Target: DUF1934 domain-containing protein, from Eubacteriales: MTKEVIVSIAGLQYETEQEEAIEVISLGEYYFRNGKHFVLYDELLDQESAPDKTVRCTLKISKNQVELTKKGEAASHMVFELGKSHMNYYTTPYGDLMIGVTTKSIDIVEAEKEIMVELFYALDVNYQYVSECNLTIKITER

Starting binder, a minibinder of 71 residues and the first parent: NSSSSSRQELIDLLKKIIPYEVKEFKKRFGIDDDDEDIESLLARFEGYAASGQYWFLRMLVFILRRLLKQQ

Co-folded model of the target and the binder:
């Protein structure tokens, strides 16, 4: 895997049954440290009115855990740990939302020029089951 | 109703949060159209899919829809 990579993330914007999954594609930098895959990339925060404004993102991938962090955004740290639940809290003027993610499976396929991750999780909000969801991550040499 | 009391509370909460988040999204991106339904808004602004605010709004709408289907 080269340092310069293309990162594709699909499934964070979960679609209705009538919509296609939204794929977000970014240019990033790949690192392998302590048995973990790391990708650092910048996302455009506002493509139309402030296209030069970015958010630093980190993707960490290991055998049993996928972690996505968007720096500077309070609601953007997601941890997918196999067989475990992780909670994110969002405060609104009308009350708090607790977003629970229970990771059911993580499948990683590592090739010379590509890393492919598919994970499945249950989504809960304020202790109410909402749906089963999946997330697909592709890291490809550039 | 004991079987769906907490679920209905969450539905009611989302029905307040989503219009607030739509207003904040429109304000942040300079959108003046107040008559657009949420589905059309999300489709029109798919170019902001990398935005955390867009992601959050889509997630809230998805959650509400799933909860309503279970009624």
């Amino acid at each position: 895997m080269t340092k310069e990579v293309i990162v594709s993330i699909a499934g964070l914007q979960y679609e209705t049954e009538q919509e296609e999954a939204i794929e977000v594609i970014s240019l990033g930098e790949y690192y392998f440290r302590n048995g973990k895959h790391f990708v650092l990339y910048d996302e455009l925060l506002d493509q139309e009115s402030a296209p030069d404004k970015t958010v630093r993102c980190t993707l960490k991938i290991s055998k049993n855990q996928v972690e996505l962090t968007k720096k500077g955004e309070a609601a953007s740290h997601m941890v997918f740990e196999l067989g475990k639940s992780h909670m994110n809290y969002y405060t609104t003027p009308y009350g708090d939302l607790m977003i629970g993610v229970t990771t059911k499976s993580i499948d990683i396929v590592e090739a010379e020029k590509e890393i492919m991750v598919e994970l499945f999780y249950a989504l809960d909000v304020n202790y109410q089951y909402v749906s089963e969801c999946n997330l697909t991550i592709k890291i490809t040499e550039r | 109703n004991s079987s769906s009391s907490s679920r209905q509370e969450l539905i009611d909460l989302l029905k307040k949060i989503i219009p607030y988040e739509v207003k904040e999204f429109k304000k942040r991106f300079g959108i003046d159209d107040d008559d657009e339904d949420i589905e059309s808004l999300l489709a029109r602004f798919e170019g902001y899919a990398a935005s955390g605010q867009y992601w959050f709004l889509r997630m809230l709408v998805f959650i509400l829809r799933r909860l309503l289907k279970q009624q």

Every structure and every ranking described here came out of computation; nothing was measured in a laboratory.

## Variant L13P/Y48I

This variant replaced Leu13, in the binder's first helix, with proline and Tyr48, in the loop before the third helix, with isoleucine. It ranked worse than the parent, so neither replacement was kept. In the parent, Leu13 packed on the target's Tyr94, and Pro13 kept only a trace of that contact. Tyr48 had rested against the target's Gln47 and Glu48, whereas Ile48 held no steady contact. The salt bridge between the binder's Arg58 and the target's Glu19 was also lost. Proline generally disrupts a helix, which may have contributed, but the pair was not separated.

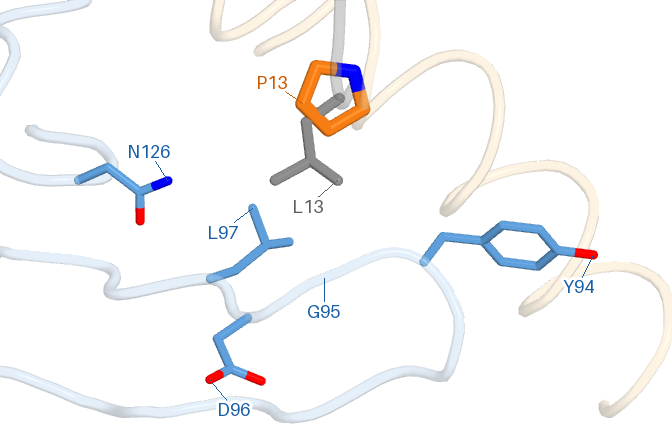
Close-up of L13P, with the old side chain in gray, the new one in orange and the target's residues, including Tyr94 and Leu97, in blue. Dashes in these pictures mark polar contacts in a single prediction; a bond that most other predictions lack is treated as absent in the text.

## Variant L13N/W55F

Here Leu13 became asparagine and Trp55, in the third helix, became phenylalanine. The variant was predicted to weaken binding, and the starting design remained the parent. Asn13 barely reached the target's Tyr94. Trp55 had packed on Leu12, Gln13 and Met78 of the target, and its side chain had hydrogen-bonded to the backbone of Leu12; Phe55 kept only the packing on Leu12. Arg66 of the binder gained a salt bridge with the target's Glu15, but Arg58 lost its own with Glu19. A likely reason is that a polar residue at 13 and a ring unable to hydrogen-bond at 55 were poorer partners here, though the shares of the two cannot be told apart.

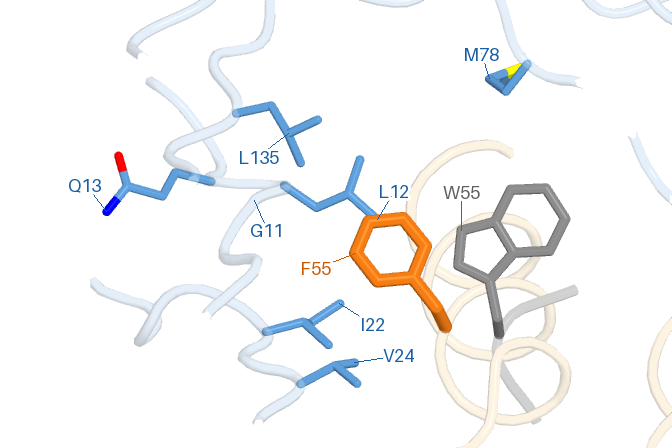
Close-up of W55F, with Leu12, Gln13, Ile22 and Met78 among the target residues drawn.

## Variant S6A/G47Q

Ser6, near the start of the first helix, was replaced by alanine, and Gly47, in the loop, by glutamine. The pair was expected to be harmless, ranking about level with the parent, and it was not carried forward. Residue 6 brushed the target's Gln128 both before and after. Gly47 had only grazed the target's Gln47, and the longer Gln47 of the binder found no steady contact at all. Further off, Trp55 gained packing on the target's Ile22 while Glu46 lost its own. Both positions probably lie too far from the core of the interface to matter much.

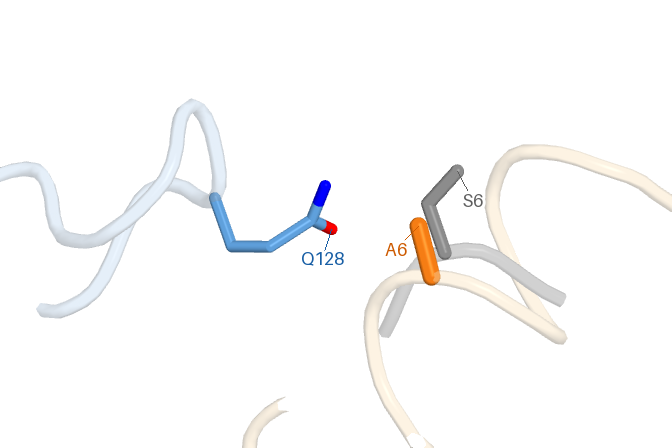
Close-up of S6A, with the target's Gln128 drawn.

## Variant R7K/E21Y

This variant changed two residues of the first helix: Arg7 to lysine and Glu21 to tyrosine. It ranked better than the parent and became the new parent, so both replacements were carried forward. Residue 7 kept its positive charge and its faint contact with the target's Gln128. Glu21 had made no steady contact, while Tyr21 packed on the target's Thr92. Elsewhere, the side chains of Arg58 and Gln70 gained hydrogen bonds to the backbone of the target's Gln13 and Tyr129. The new aromatic contact at 21 is the more plausible source of the gain, since residue 7 changed so little, but neither replacement was tested alone.

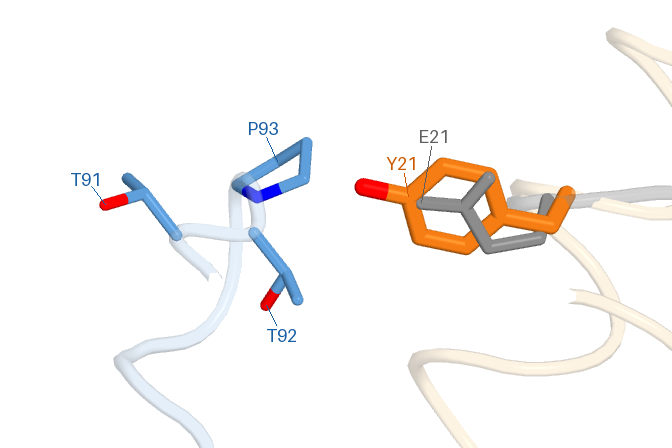
Close-up of E21Y, with the target's Thr91, Thr92 and Pro93 drawn.

## Variant R65N/R66K

Arg65 and Arg66, neighbors late in the third helix, became asparagine and lysine. The variant ranked about the same as the parent, which stayed in place. Arg65 only grazed the target's Thr16 in this parent, and Asn65 held no steady contact. Lys66 kept the packing on Val130 and Ser131 of the target and added a salt bridge with Glu17. Keeping a long, positively charged side chain at 66 probably preserved most of what the arginine did there.

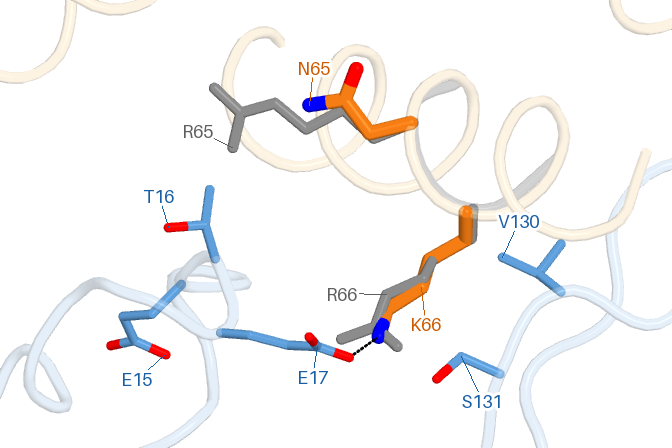
Close-up of R66K and R65N, with the target's Glu15, Thr16, Glu17, Val130 and Ser131 drawn.

## Variant Y48H/R65N

Tyr48 in the loop became histidine, and Arg65 again became asparagine. No real change in affinity was predicted, and the parent was retained. Tyr48 had no steady contact in this parent, whereas His48 both packed on and hydrogen-bonded to the target's Asp46. Asn65 once more lost the faint touch on Thr16, and Arg66 hydrogen-bonded to Ser131. The new polar contact might have been expected to help, but it brought no visible gain; perhaps it lay too near the edge to count for much.

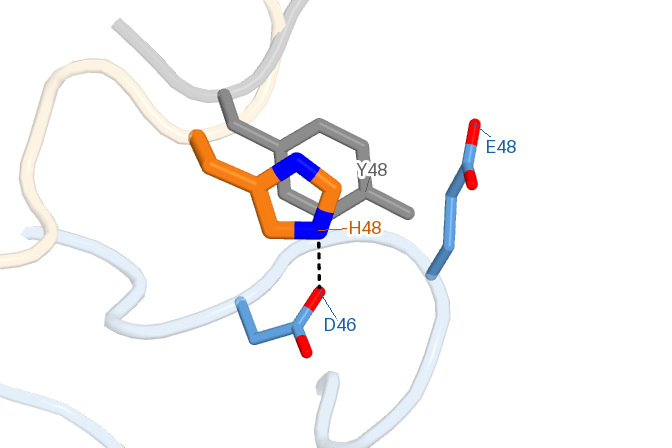
Close-up of Y48H, with the target's Asp46 and Glu48 drawn.

## Variant R58H/K69N

Two basic residues of the third helix were replaced: Arg58 by histidine and Lys69 by asparagine. The variant was expected to reduce affinity, and the parent stayed. Arg58 had been busy, packing on the target's Gln13 and Ile22, forming a salt bridge with Glu19, and hydrogen-bonding through its side chain to the backbone of Gln13. His58 kept only the packing on Ile22. Lys69 had merely grazed Glu17, and Asn69 did not hold even that. Histidine is shorter and usually less charged than arginine, so it probably suited this acidic stretch less well, although K69N also removed a positive charge.

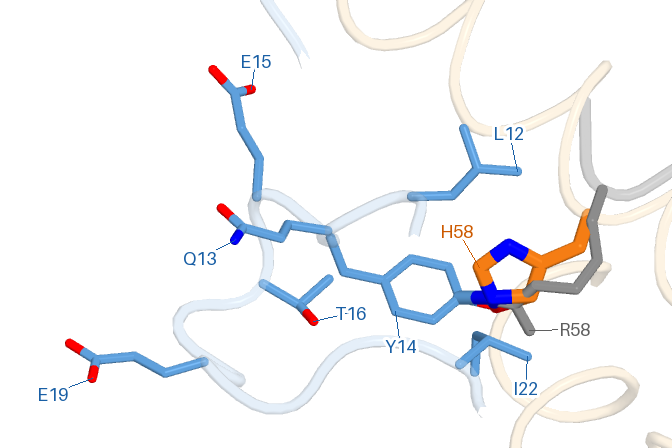
Close-up of R58H, with Gln13, Glu15, Glu19 and Ile22 among the target residues drawn.

## Variant E46Q/F62N

Glu46, in the loop, became glutamine, and Phe62, in the third helix, became asparagine. The variant ranked about level with the parent and was not adopted. Gln46 only brushed the target's Ile22, on which Glu46 had packed. The larger change was at 62, where phenylalanine had packed on Tyr14, Leu123, Ser131 and Cys133 of the target, while Asn62 barely met Gln13, Glu15 and Glu19. Arg58 also lost its salt bridge and hydrogen bond. Tyr21, Tyr54 and Trp55 gained some packing, but the contacts do not really explain why so much loss cost nothing in the ranking.

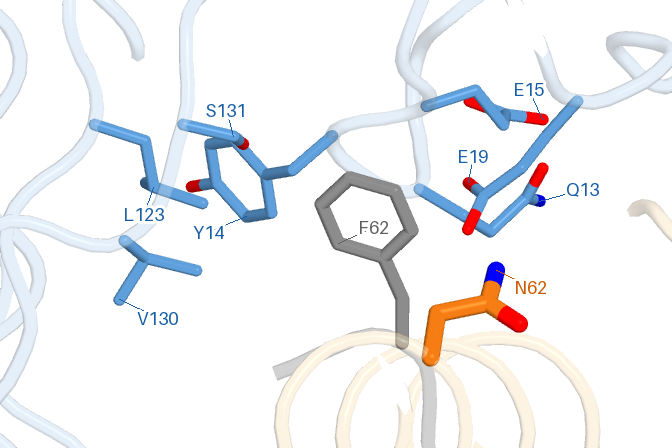
Close-up of F62N, with Tyr14, Glu15, Leu123 and Ser131 among the target residues drawn.

## Variant Y20R/Y54D

Tyr20, in the first helix, became arginine, and Tyr54, at the start of the third, became aspartate. The pair ranked far worse, and the parent was unchanged. Tyr20 had packed on the target's Pro93 and Tyr94, and Arg20 scarcely touched Tyr94. Asp54 made a salt bridge with Lys70 and a hydrogen bond to Tyr90, but in a different predicted pose, so those contacts are no addition to the parent's interface. Placing charge at two positions that had held aromatic rings may have disfavored the original arrangement; which replacement mattered more is unknown.

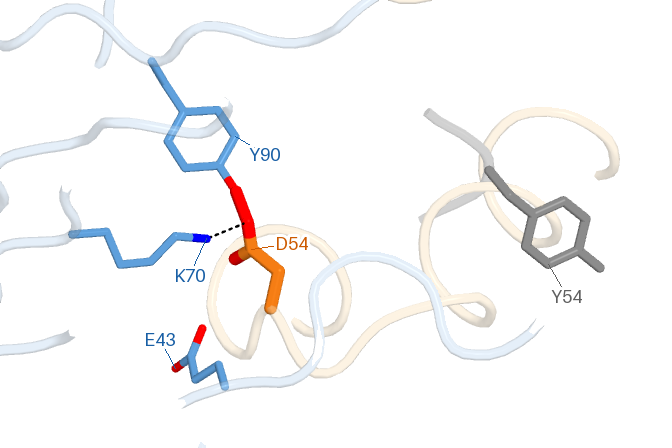
Close-up of Y54D, with the old binder laid onto the new pose and the target's Glu43, Lys70 and Tyr90 drawn.

## Variant Y21F/R66N

Tyr21, carried in from the earlier variant, became phenylalanine, and Arg66 became asparagine. The result was predicted to be neutral, and Tyr21 and Arg66 stayed in the parent. Phe21 packed on the target's Thr92 just as Tyr21 had. Asn66 kept the packing on Val130 but lost that on Ser131. It seems that the aromatic ring at 21, rather than its hydroxyl group, does most of the work there.

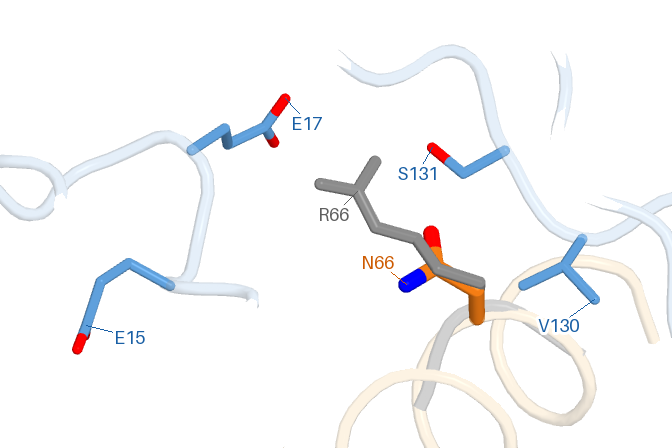
Close-up of R66N, with the target's Glu15, Glu17, Val130 and Ser131 drawn.

## Variant I17F/R66L

Ile17, in the first helix, became phenylalanine, and Arg66 became leucine. The variant was predicted to be strongly harmful, and the parent stood. Ile17 had packed on Thr92, Tyr94 and Leu97 of the target, and Arg66 on Val130 and Ser131. With both replaced, the prediction settled on no reliable placement of the binder, so there are no new contacts to compare. Phenylalanine may have been too bulky for the place isoleucine filled, but the loss of charge at 66 came with it and could also have contributed.

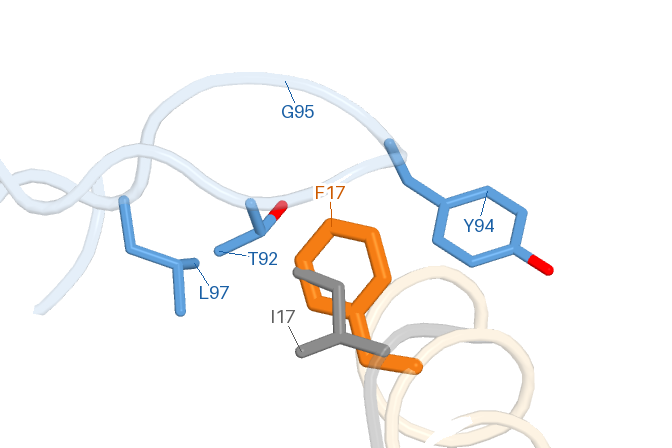
Close-up of I17F, with the target's Thr92, Tyr94, Gly95 and Leu97 drawn.

## Variant S6G/Y54K

Ser6 became glycine and Tyr54 became lysine. This variant ranked worse, and neither replacement was kept. Gly6 touched the target's Gln128 as faintly as serine had. Tyr54 had only light contact with Gln13 and Ile22, and Lys54 had none that lasted. Nearby losses were broader: Glu46 no longer packed on Ile22, the backbone of Ala49 lost its hydrogen bond to Gln13, and the side chain of Trp55 lost its own to the backbone of Leu12. Exchanging an aromatic ring for a flexible charged chain at 54 may have loosened this region, though S6G was not ruled out as a cause.

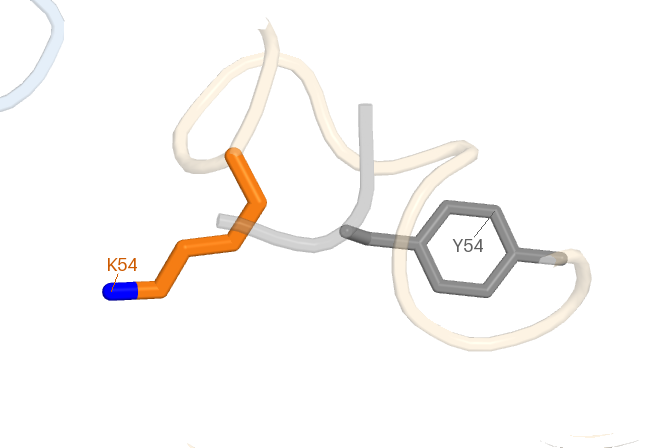
Close-up of Y54K, with the old binder laid onto the new pose and no target residue close enough to be drawn.

## Variant Y20A/E46R

Tyr20 became alanine and Glu46 became arginine. Together they were expected to be harmless, matching the parent without replacing it. Ala20 lost the packing on the target's Pro93 but kept that on Tyr94. Arg46 still packed on Ile22 despite the reversed charge, and Arg66 hydrogen-bonded to Ser131. The contact at 46 therefore seems to depend little on charge, and a small nonpolar residue appears tolerable at 20, at least in this combination.

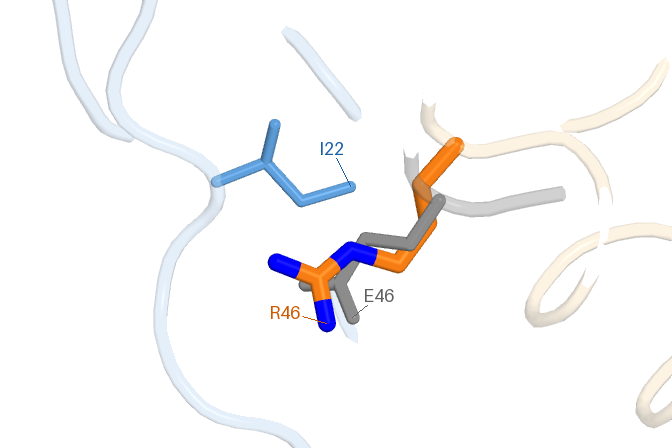
Close-up of E46R, with the target's Ile22 drawn.

## Variant L10Y/Y54S

Leu10, early in the first helix, became tyrosine, and Tyr54 became serine. The variant ranked far below the parent, which was kept. Leu10 had packed on Val125, Asn126 and Gln128 of the target; Tyr10 held the first two, gave up Gln128 and met Leu97 instead. Ser54 barely touched Glu43. The binder shifted in its predicted pose, and the contacts of Glu46 with Ile22, Ala49 with Gln13 and Trp55 with the backbone of Leu12 all disappeared. The larger tyrosine may have forced the helix to move, but the small serine at 54 could equally have played a part.

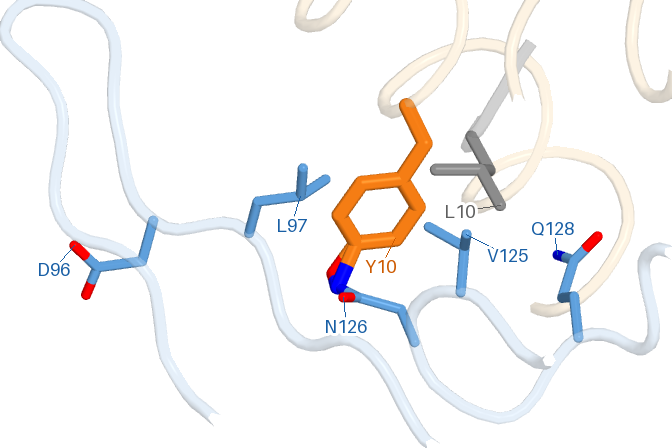
Close-up of L10Y, with the target's Asp96, Leu97, Val125, Asn126 and Gln128 drawn.

## Variant Y20S/F56Y

Tyr20 became serine, and Phe56, in the third helix, became tyrosine. The pair was predicted to weaken binding, so the parent carried on unchanged. Ser20 kept its packing on the target's Tyr94 but lost Pro93. Tyr56 packed on Tyr90 just as Phe56 had. The other losses were Tyr21 from Thr92, Trp55 from Tyr90 and Arg58 from Ile22. One possible cause is the extra polarity, since both replacements put a hydroxyl group into a largely aromatic area, but the contacts do not show which one mattered.

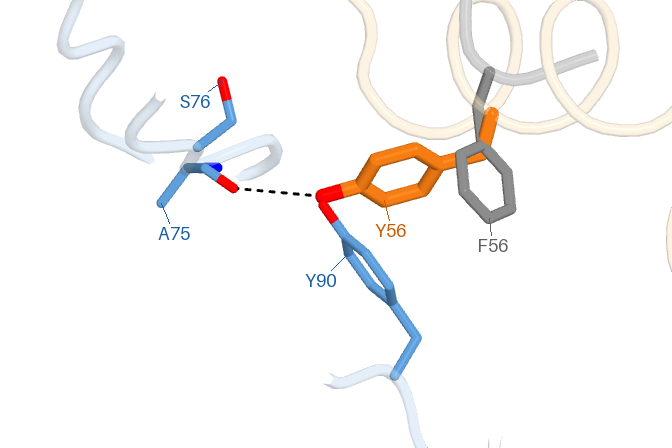
Close-up of F56Y, with the target's Ala75, Ser76 and Tyr90 drawn.

## Variant G52Q/W55I

Gly52, at the start of the third helix, became glutamine, and Trp55 became isoleucine. This variant was predicted to strengthen binding and became the new parent, carrying both replacements alongside R7K and E21Y. Gly52 had barely met the target's Ala74, while Gln52 packed on it. Ile55 gave up tryptophan's hydrogen bond to the backbone of Leu12 and its packing on Tyr14 and Tyr90, but packed on Leu12 and Gln13. Tyr54 gained packing on Gln13, Phe62 on Glu15, and Arg66 a hydrogen bond to Ser131. A smaller side chain at 55 may have let its neighbors settle closer, though Gln52 could account for some or all of the gain.

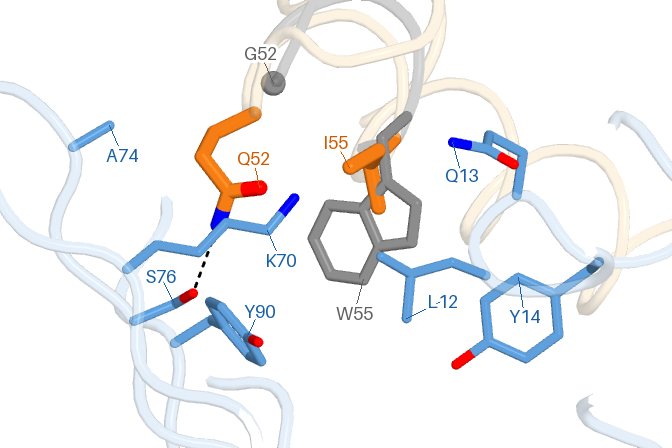
Close-up of W55I and G52Q, with Leu12, Gln13, Ala74 and Tyr90 among the target residues drawn.

## Variant A50R/I55Y

Ala50, in the loop, became arginine, and the newly carried Ile55 became tyrosine. The variant ranked worse than the new parent, which was retained. Ala50 had packed on the target's Glu43; Arg50 instead hydrogen-bonded through its side chain to the backbone of Glu23. Tyr55 kept Gln13 but exchanged Leu12 for Val24. Tyr48 lost Asp46, Tyr54 lost Gln13, and the backbone of Ala49 lost its hydrogen bond to Gln13. Two larger side chains introduced so close together may have pushed the loop out of place.

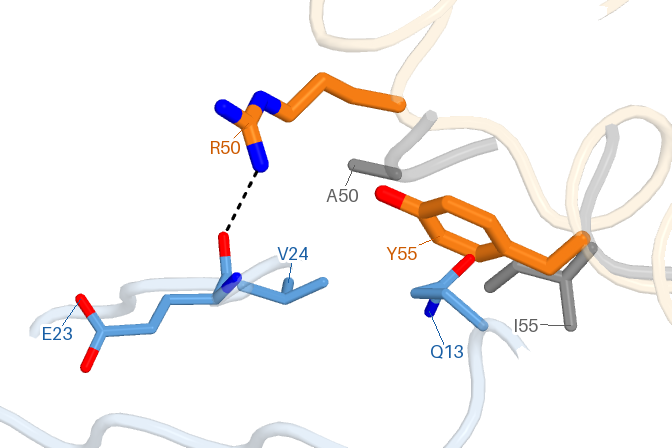
Close-up of A50R and I55Y, with the old binder laid onto the new pose and the target's Gln13, Glu23 and Val24 drawn.

## Variant A49G/R65N

Ala49, in the loop, became glycine, and Arg65 became asparagine for a third time. This time the variant was expected to hurt binding, and the parent stayed. The backbone of Ala49 had hydrogen-bonded to the target's Gln13, while Gly49 only grazed Gln47. Arg65, whose side chain in this parent hydrogen-bonded to the backbone of Glu15 and Thr16, gave way to an asparagine with no steady contact. Tyr48, Ala50 and Gln52 lost their packing too. Glycine's greater flexibility may have unsettled the loop, but R65N also had more to lose here than in the earlier parent.

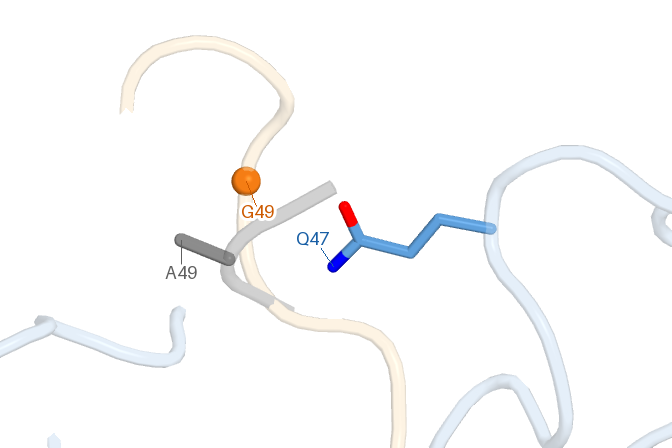
Close-up of A49G, with the old binder laid onto the new pose and the target's Gln47 drawn.

## Variant I55Y/R66K

Ile55 became tyrosine again, this time with Arg66 changed to lysine. The variant ranked worse, leaving the parent as it was. Tyr55 kept its packing on the target's Gln13 but lost Leu12. Lys66 still packed on Val130 and Ser131, without arginine's hydrogen bond to Ser131. In the loop, Glu46, Ala49 and Ala50 lost their contacts with Ile22, Gln13 and Glu43. Since I55Y had now ranked worse with two different partners, the larger polar ring at 55 is the likelier cause.

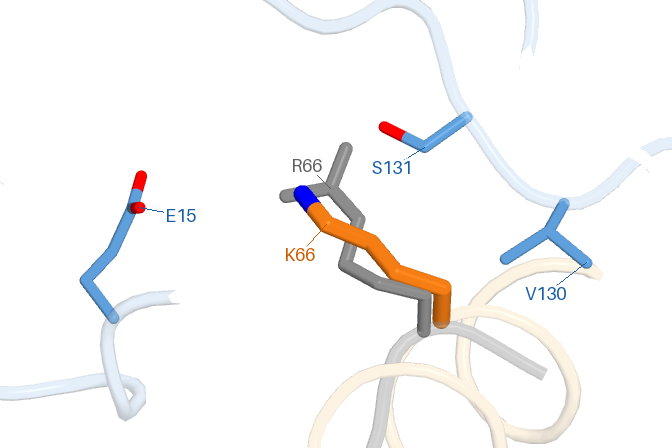
Close-up of R66K, with the target's Glu15, Val130 and Ser131 drawn.

## The final design

The best design overall was the last parent, which carried R7K, E21Y, G52Q and W55I. It ranked far better than the starting design, with a confidently predicted interface.

Final sequence: NSSSSSKQELIDLLKKIIPYYVKEFKKRFGIDDDDEDIESLLARFEGYAASQQYIFLRMLVFILRRLLKQQ

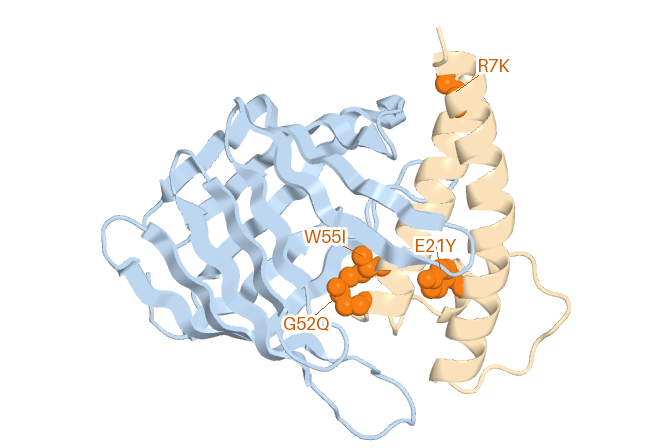
The whole final complex, with the target in pale blue, the binder in pale orange and the side chains that differ from the start shown as orange spheres.

## What this target wants from a binder

The predictions favor a first helix that presents a nonpolar face to the target's Tyr94, Leu97 and Val125. Leu10, Leu13 and Ile17 fill that role, and every variant that altered one of them ranked worse, though always with a second replacement. Position 21 favors an aromatic ring against Thr92, with tyrosine and phenylalanine looking equivalent. At 20, alanine was tolerated, while serine and arginine appeared only in variants that ranked worse.

In the third helix, position 55 favors isoleucine against Leu12 and Gln13; tyrosine there is the best-supported thing to avoid. Tyr54 is worth keeping, since aspartate, lysine and serine all came with worse rankings, again never alone. Gln52 probably helps by reaching Ala74. Arg58 suits the acidic stretch around Glu15, Glu17 and Glu19, and histidine looked like a poor substitute. Position 66 accepted lysine or asparagine in the earlier parent, while leucine was seen only in a failed pairing.

The loop favors small residues at 49 and 50, where the backbone of Ala49 meets Gln13 and Ala50 meets Glu43. Position 46 tolerated glutamine and arginine. Two points remain open: Phe62 packs widely, yet asparagine carried no predicted penalty, and R65N was harmless until Arg65 had formed hydrogen bonds. Both are good candidates for testing one replacement at a time.